# Shaping a nanobody against a TNase-like protein

The target is a bacterial protein containing a TNase-like domain.

Target sequence: MIGAVIMCLVVAASDADTVRCADGRRVRLAGISALERDGSCNSRPYCPAMRHKQAQPIAARLTLGRTIAFRVVGKSYDRDVGENKALRCALVQSGAAVEWPRYMRRYRLRGCGR

Starting nanobody: QVQLQESGGGLVQAGGSLRLSCAASGHTLSDYIVGWFRQAPGKEREFVGAISPSEGPTSYADSVKDRFTISRDNAKNTVYLEMNNLKPEDTAVYYCAAELLEIGILSPNNGTQYWGQGTQVTVSS

This is the structural model for those sequences.
């Protein structure tokens, strides 16, 4: 499982850091955090300013109907934690999510550098 | 640069089978995700299915699931779409597309991914 690539045809983007695939699989995007629907932030002090109401449509535009390859780097409850640098960096650049340094280091992810 | 060429299209009766090929030149497909898309007259291009570079994890549109199978043969630098139990609504031009796994995103209208030129599949009733 960890280290494997999964192919996700995205059919839902419930928030800016999680997508659902056509096969029912849920993928938590590795190394980033978005605000919860109620505005809470689990990645303090690294929290995006963008509220769920604005962030979710951006994530939907970037993911819905696309087929995305995710490298599985971990598990989080019922979700695979999946890495795709192009998607992660698009979300960070849009302001919909922020990089979470603890998990960027844990998963050995490269930042969205210049 | 990757150049993609589809082949294997044609006329087939409903219920029949057909295998399309997507052969690549200019670079190996071993580092690429490869997808199949189709476009029927008057409709937008739609996703059919895709395959990863190794071991072959796949993803399929619901409309073709259980009827279509994607496979790859890296030695021949070719990806296949095996279509079974064909229906008239499968009639379309079929395109293959490729994107580096490092980018890992395929979409029906992305101008930066590599595209083949298409092969016609016609399913008669």
């Amino acid at each position: 499982m960890i280290g494997a690539v999964i192919m996700c045809l995205v059919v839902a983007a419930s928030d800016a850091d999680t997508v659902r695939c056509a096969d029912g699989r849920r993928v938590r995007l590795a190394g980033i955090s978005a605000l919860e629907r109620d505005g809470s932030c689990n990645s303090r002090p690294y929290c995006p300013a963008m509220r769920h109401k604005q962030a979710q449509p951006i994530a939907a535009r970037l993911t819905l109907g696309r087929t995305i390859a995710f490298r599985v780097v971990g598990k989080s409850y019922d979700r695979d934690v999946g890495e795709n640098k192009a998607l992660r960096c698009a979300l960070v650049q849009s302001g919909a999510a922020v990089e979470w340094p603890r998990y960027m280091r844990r998963y050995r992810l490269r930042g969205c550098g210049r | 640069q990757v150049q993609l060429q589809e082949s294997g299209g044609g006329l087939v009766q409903a219920g029949g089978s057909l295998r399309l090929s997507c052969a690549a030149s200019g670079h190996t497909l071993s580092d690429y995700i490869v997808g199949w898309f189709r476009q029927a007259p008057g409709k937008e291009r739609e996703f059919v299915g895709a395959i990863s570079p190794s071991e072959g994890p796949t993803s399929y549109a619901d409309s073709v699931k259980d009827r279509f199978t994607i496979s790859r043969d890296n030695a021949k630098n070719t990806v296949y779409l095996e279509m079974n139990n064909l229906k008239p609504e499968d009639t379309a031009v079929y395109y293959c597309a490729a994107e580096l796994l490092e980018i890992g995103i395929l979409s029906p209208n992305n101008g930066t991914q590599y595209w083949g030129q298409g092969t016609q599949v016609t399913v008669s009733s």

The target's site spans strand residues V5 to L9, R25 and G65 to A69, loop residue N84, and helical A86 and L87. Numbering is sequential along each chain, with no antibody scheme. All structures and binding effects here are computed, not measured.

Each variant is compared with the parent, the best design so far. Residues are the nanobody's unless marked as the target's.

## CDR2 and its partner loops

Problem: D31 in CDR1 has no stable target contact, and P57 in CDR2 grazes target V5 and M7. Would the nanobody bind better or worse after D31->N and P57->G?

Solution: Better, by prediction, and both mutations carry forward. N31 and G57 show the same contact pattern as before, leaving the gain unexplained.

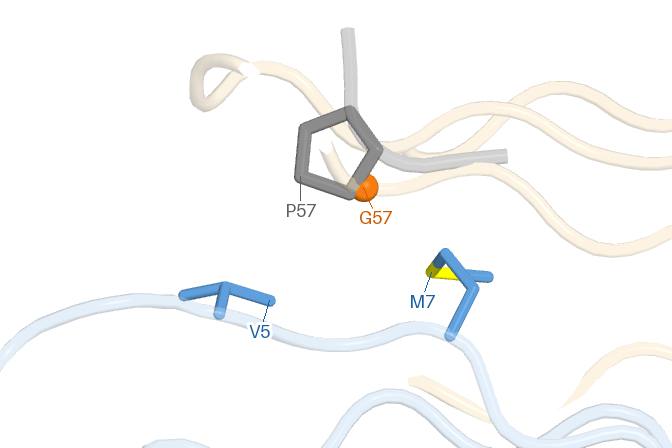
P57->G beside target V5 and M7, with the old side chain gray, the new orange and target residues blue. Throughout, dashed lines are the polar contacts of just the one model drawn; the text counts only contacts that most of the models share.

Problem: G57 grazes target V5 and M7, and S59 rests against that methionine. Could G57->K with S59->F boost affinity?

Solution: No, predicted binding falls sharply. No reliable bound arrangement emerges. Two larger side chains may crowd the strand around target M7.

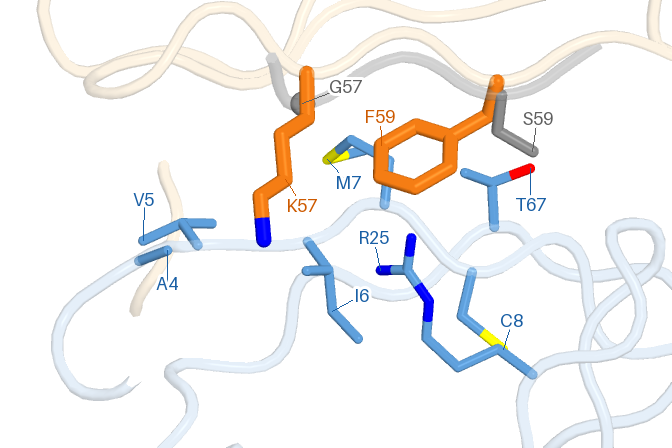
S59->F and G57->K overlaid on the parent's pose, near target A4 to C8, R25 and T67.

Problem: G57 skims target V5 and M7, while I105 in CDR3 lies against target R66 and I68. Can you tell whether G57->Y with I105->A improves or worsens binding?

Solution: It greatly worsens modelled binding. Y57 meets target M1, A4 and V5, but A105 only brushes target R66 to I68, and I103 loses its backbone hydrogen bond to target N84. Alanine may be too small to seat CDR3.

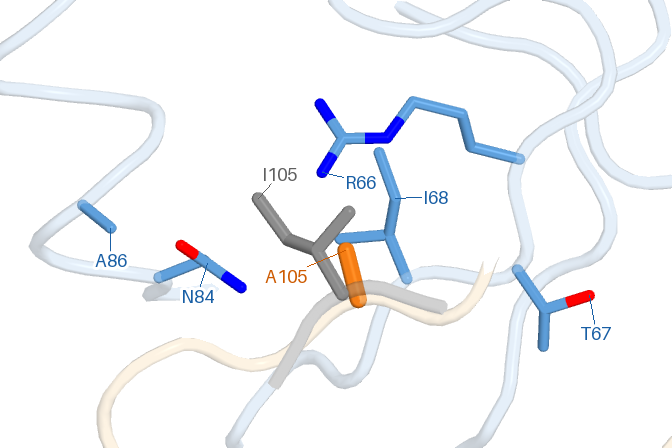
I105->A among target R66, T67, I68, N84 and A86.

Problem: G57 lightly touches target V5 and M7. The G104 backbone hydrogen-bonds to target N84 and the backbone of target A69. Does G57->K with G104->S affect binding?

Solution: It seems to: predicted binding weakens severely, with no dependable placement. Serine may hinder the close backbone approach that glycine allows, though the lysine could also be responsible.

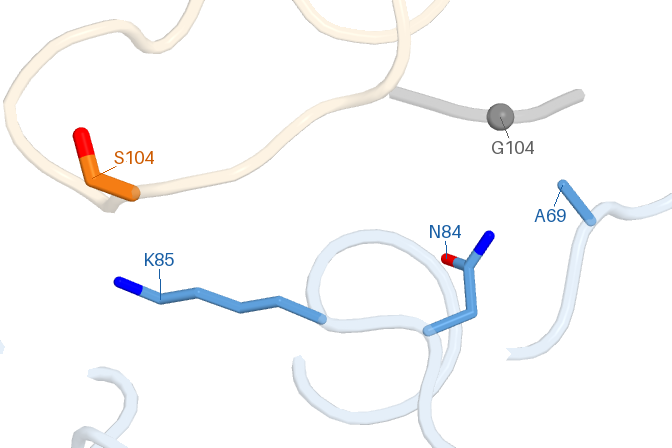
G104->S overlaid on the parent's pose, near target A69, N84 and K85.

Problem: S52 sits against target M7, and G57 brushes target V5 and M7. Briefly, what do S52->Y and G57->Q do to binding?

Solution: They are predicted to impair it heavily. Y52 lies against target V5 and M7, while Q57 only grazes them. These contacts do not explain the loss.

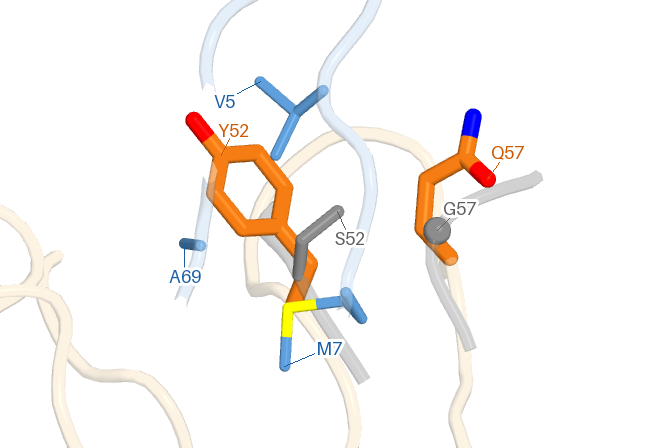
S52->Y and G57->Q beside target V5, M7 and A69.

Problem: T58 grazes target M7, and L106 shares a backbone-to-backbone hydrogen bond with target T67. Rank T58->Y with L106->G against the parent: which binds more strongly?

Solution: The parent, by a wide computed margin. The variant has no convincing docked position. Glycine can form the same backbone bond but may loosen CDR3; the tyrosine's share is unknown.

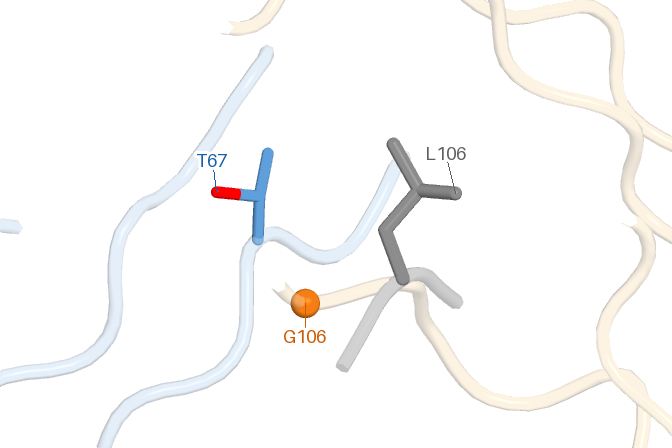
L106->G beside target T67.

## Around the target's V5 to L9 strand

Problem: G57 makes only glancing contact with target V5 and M7, and N110 in CDR3 has no lasting target contact. Would binding be better or worse after G57->D and N110->G?

Solution: Better, the prediction says, and this variant becomes the parent. D57 rests against target I6, hydrogen-bonds to the backbone of target M7 and forms a salt bridge with target R25. L101 gains packing against target V5, while G110 stays unengaged. Pairing a carboxylate with arginine plausibly helps, although G110 may contribute indirectly.

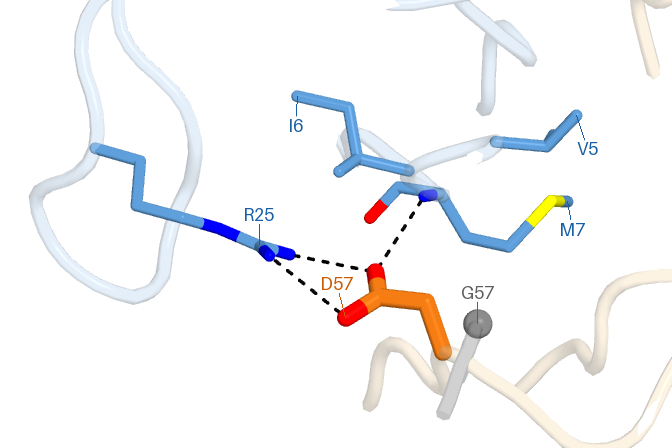
G57->D among target V5, I6, M7 and R25.

Problem: D57 engages target I6, M7 and R25, and S107 in CDR3 leans on target R66. Could D57->G with S107->T boost affinity?

Solution: No, binding is expected to drop. T107 still leans on target R66, but G57 merely skims target V5 and M7. Losing aspartate's salt bridge, hydrogen bond and packing is the likelier cause.

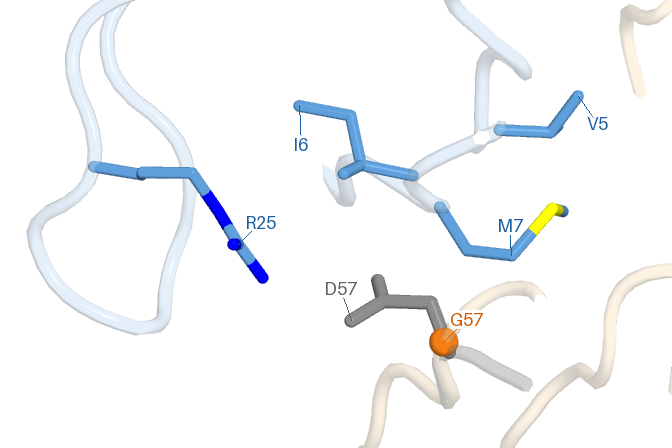
D57->G among target V5, I6, M7 and R25.

Problem: L106 pairs with the backbone of target T67, and S107 contacts target R66. Does L106->G with S107->P improve or worsen binding?

Solution: It worsens predicted binding drastically, leaving the complex uncertain. Glycine frees the backbone and proline constrains it, so either could disturb the pairing with the target strand.

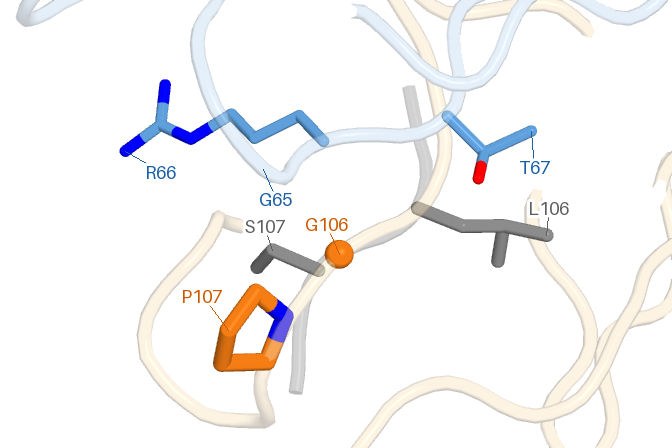
L106->G and S107->P overlaid on the parent's pose, near target G65, R66 and T67.

Problem: S52 now rests on target V5 and M7, and L101 in CDR3 meets the same valine. Do S52->T and L101->Q affect binding?

Solution: They seem to: modelled binding is much weaker. T52 retains only target M7, and Q101 scarcely reaches target V5. I33 loses its packing against target A69, and D57 its hold on target I6 and the M7 backbone. A branched threonine or a polar glutamine may unsettle this nonpolar patch.

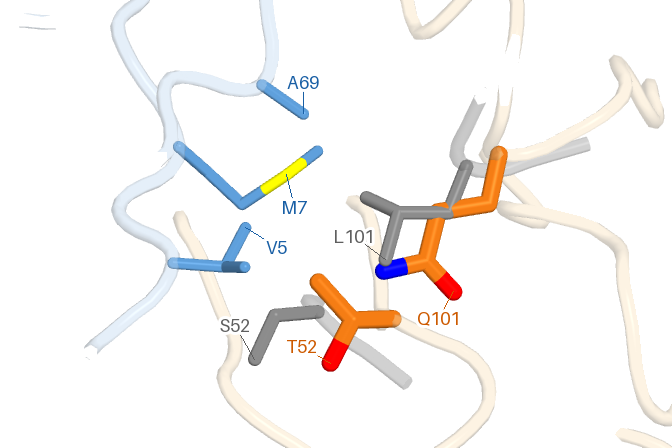
S52->T and L101->Q beside target V5, M7 and A69.

Problem: D57 engages target I6, M7 and R25, and L101 touches target V5. In short, what do D57->P and L101->Y do to binding?

Solution: They impair it badly in the prediction. P57 meets target V5, and Y101 target V5 and A69. The S59 hydrogen bond shifts from the backbone of target L9 to that of M7, S107 gains one to target R66, and I33 leaves target A69. The new contacts apparently cannot replace the lost ones, including aspartate's salt bridge.

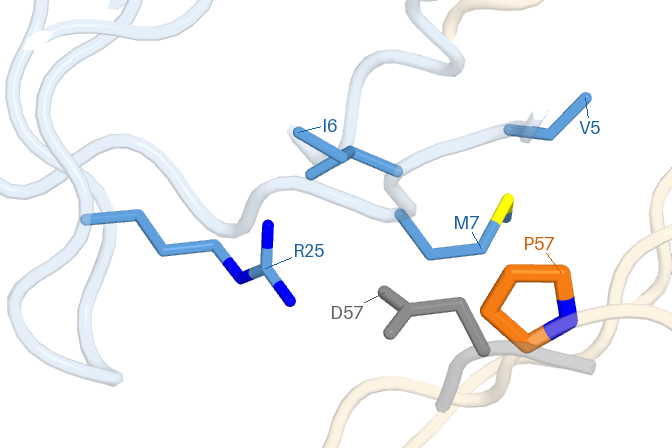
D57->P among target V5, I6, M7 and R25.

## CDR3 and the surrounding positions

Problem: L101 lies against target V5, and I105 against target R66 and I68. Rank L101->V with I105->T against the parent: which binds more strongly?

Solution: The parent is predicted to be far stronger. V101 keeps target V5, and S52 gains a hydrogen bond to that residue's backbone. However, T105 holds only target R66, and I103 and G104 lose their backbone bonds to target N84. As with alanine earlier, this suggests that position 105 needs hydrophobic bulk.

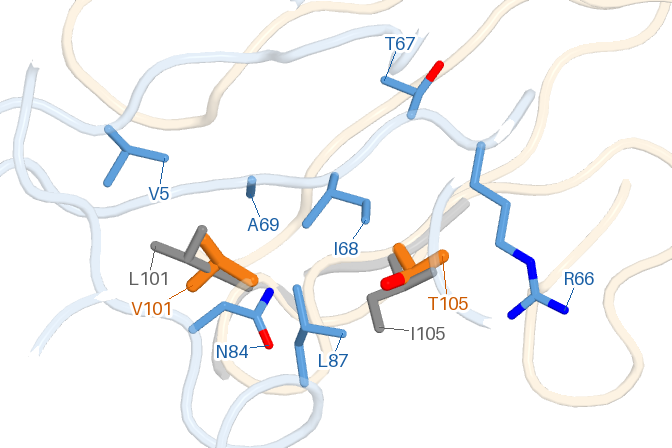
I105->T and L101->V among target V5, R66 to A69, N84 and L87.

Problem: Neither E55 in CDR2 nor L100 in CDR3 touches the target consistently. Would the nanobody bind better or worse after E55->G and L100->D?

Solution: Better, as computed, and both mutations join the parent. Neither new residue makes a stable target contact, so the contacts offer no explanation.

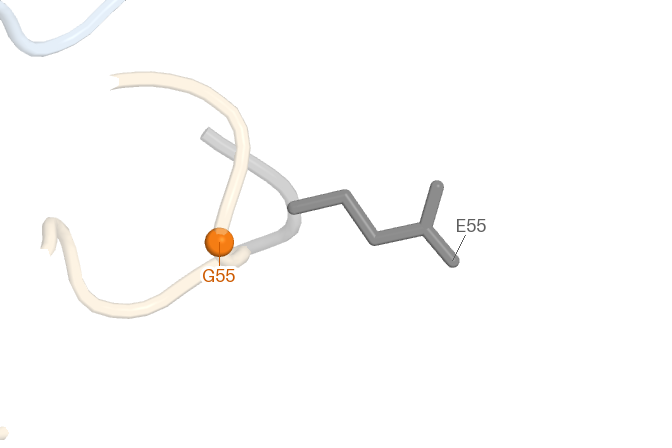
E55->G, with no target residue near enough to draw.

Problem: The I103 backbone hydrogen-bonds to target N84, and the L106 backbone to target T67. Could I103->Y with L106->Q raise affinity?

Solution: No, it is expected to cut binding steeply. No trustworthy complex forms in the model. Although the parent's bonds use backbone atoms, its aliphatic side chains may help shape the loop.

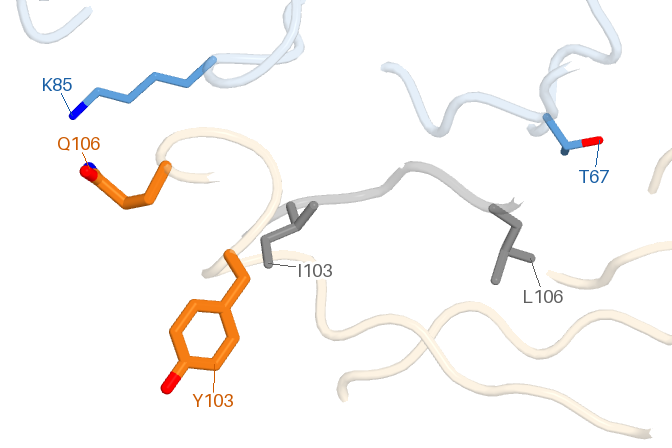
I103->Y and L106->Q overlaid on the parent's pose, near target T67 and K85.

Problem: A50 in CDR2 grazes target M7 and T67, while G104 hydrogen-bonds to target A69 and N84. Can you tell whether A50->V with G104->F improves or worsens binding?

Solution: Predicted binding is much worse, and the nanobody's position is unresolved. A phenyl ring probably cannot fit where glycine meets the target, though valine may add to the harm.

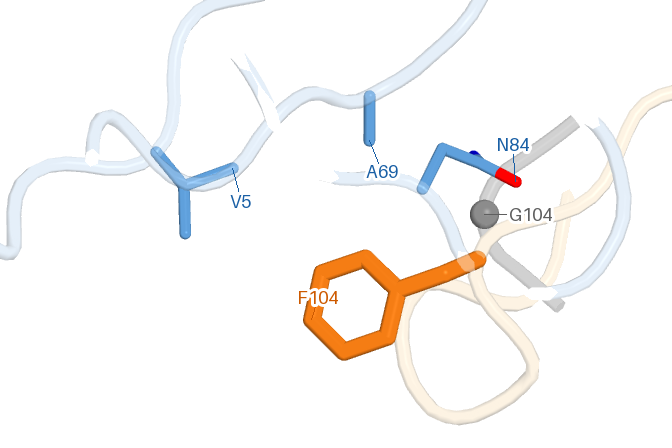
G104->F beside target V5, A69 and N84.

Problem: I51 in CDR2 brushes target M7, and the G104 backbone links to target A69 and N84. Do I51->M and G104->P affect binding?

Solution: Apparently so: computed binding weakens greatly, without a credible docking. Proline has no backbone amide hydrogen to donate and may break the pairing. Methionine's effect cannot be separated.

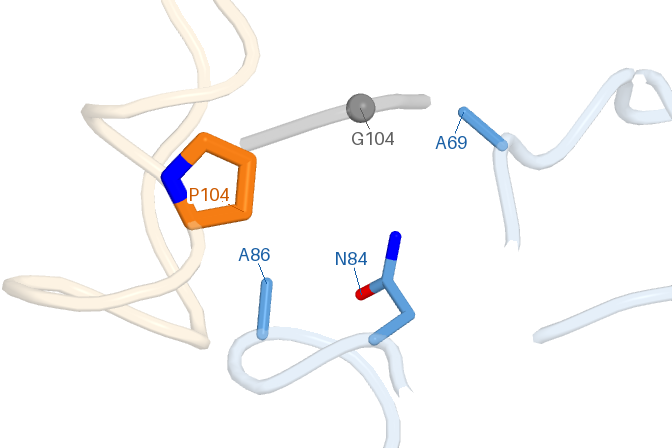
G104->P overlaid on the parent's pose, near target A69, N84 and A86.

Problem: I33 in CDR1 nestles against target M7 and A69, and L106 pairs with target T67. Briefly, how do I33->F and L106->Q bear on binding?

Solution: They severely impair predicted binding, and no clear binding mode appears. Phenylalanine may overfill the space beside target M7, or losing leucine may destabilize CDR3.

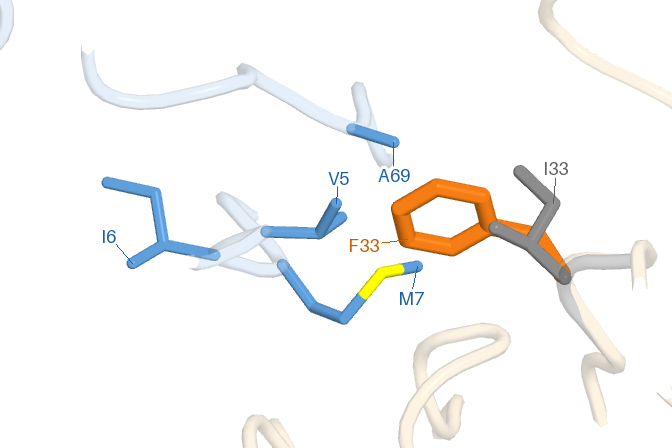
I33->F overlaid on the parent's pose, near target V5, I6, M7 and A69.

Problem: P53 in CDR2 skims target V5, and S107 rests on target R66. Rank P53->L with S107->G against the parent: which binds more strongly?

Solution: The parent, by prediction. L53 has no persistent contact, G107 hardly reaches target R66, and S52 loses target V5. Thinner packing in both loops probably accounts for the decline.

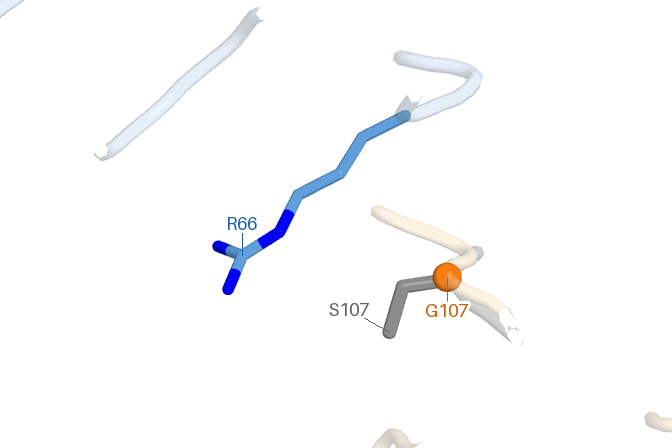
S107->G beside target R66.

## The whole interface

The best design carries D31->N, E55->G, P57->D (by way of glycine), L100->D and N110->G. It is predicted to bind far better than the start, with a confidently modelled interface.

Final nanobody: QVQLQESGGGLVQAGGSLRLSCAASGHTLSNYIVGWFRQAPGKEREFVGAISPSGGDTSYADSVKDRFTISRDNAKNTVYLEMNNLKPEDTAVYYCAAEDLEIGILSPNGGTQYWGQGTQVTVSS

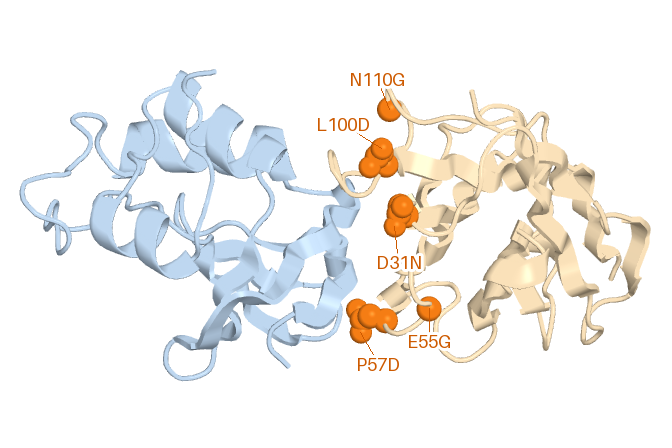
The final complex, with the target pale blue, the nanobody pale orange and side chains that differ from the start as orange spheres.

Because mutations come in pairs, preferences at single positions remain inferences. Along the target's V5 to L9 strand, the predictions favor aspartate at 57, reaching target R25 and the M7 backbone, with small serines at 52 and 59. Hydrophobic I33, F47 and L101 cover target M7, L9 and V5, respectively.

In CDR3, they favor a backbone that hydrogen-bonds to target T67, A69 and N84. That means keeping glycine at 104, a bulky hydrophobic residue at 105 against target R66 and I68, aliphatic I103 and L106, and a small side chain at 107 against target R66.

The predictions argue against replacing G104 or L106, shrinking I105, enlarging residues 33, 52 or 59, and giving up the negative charge at 57.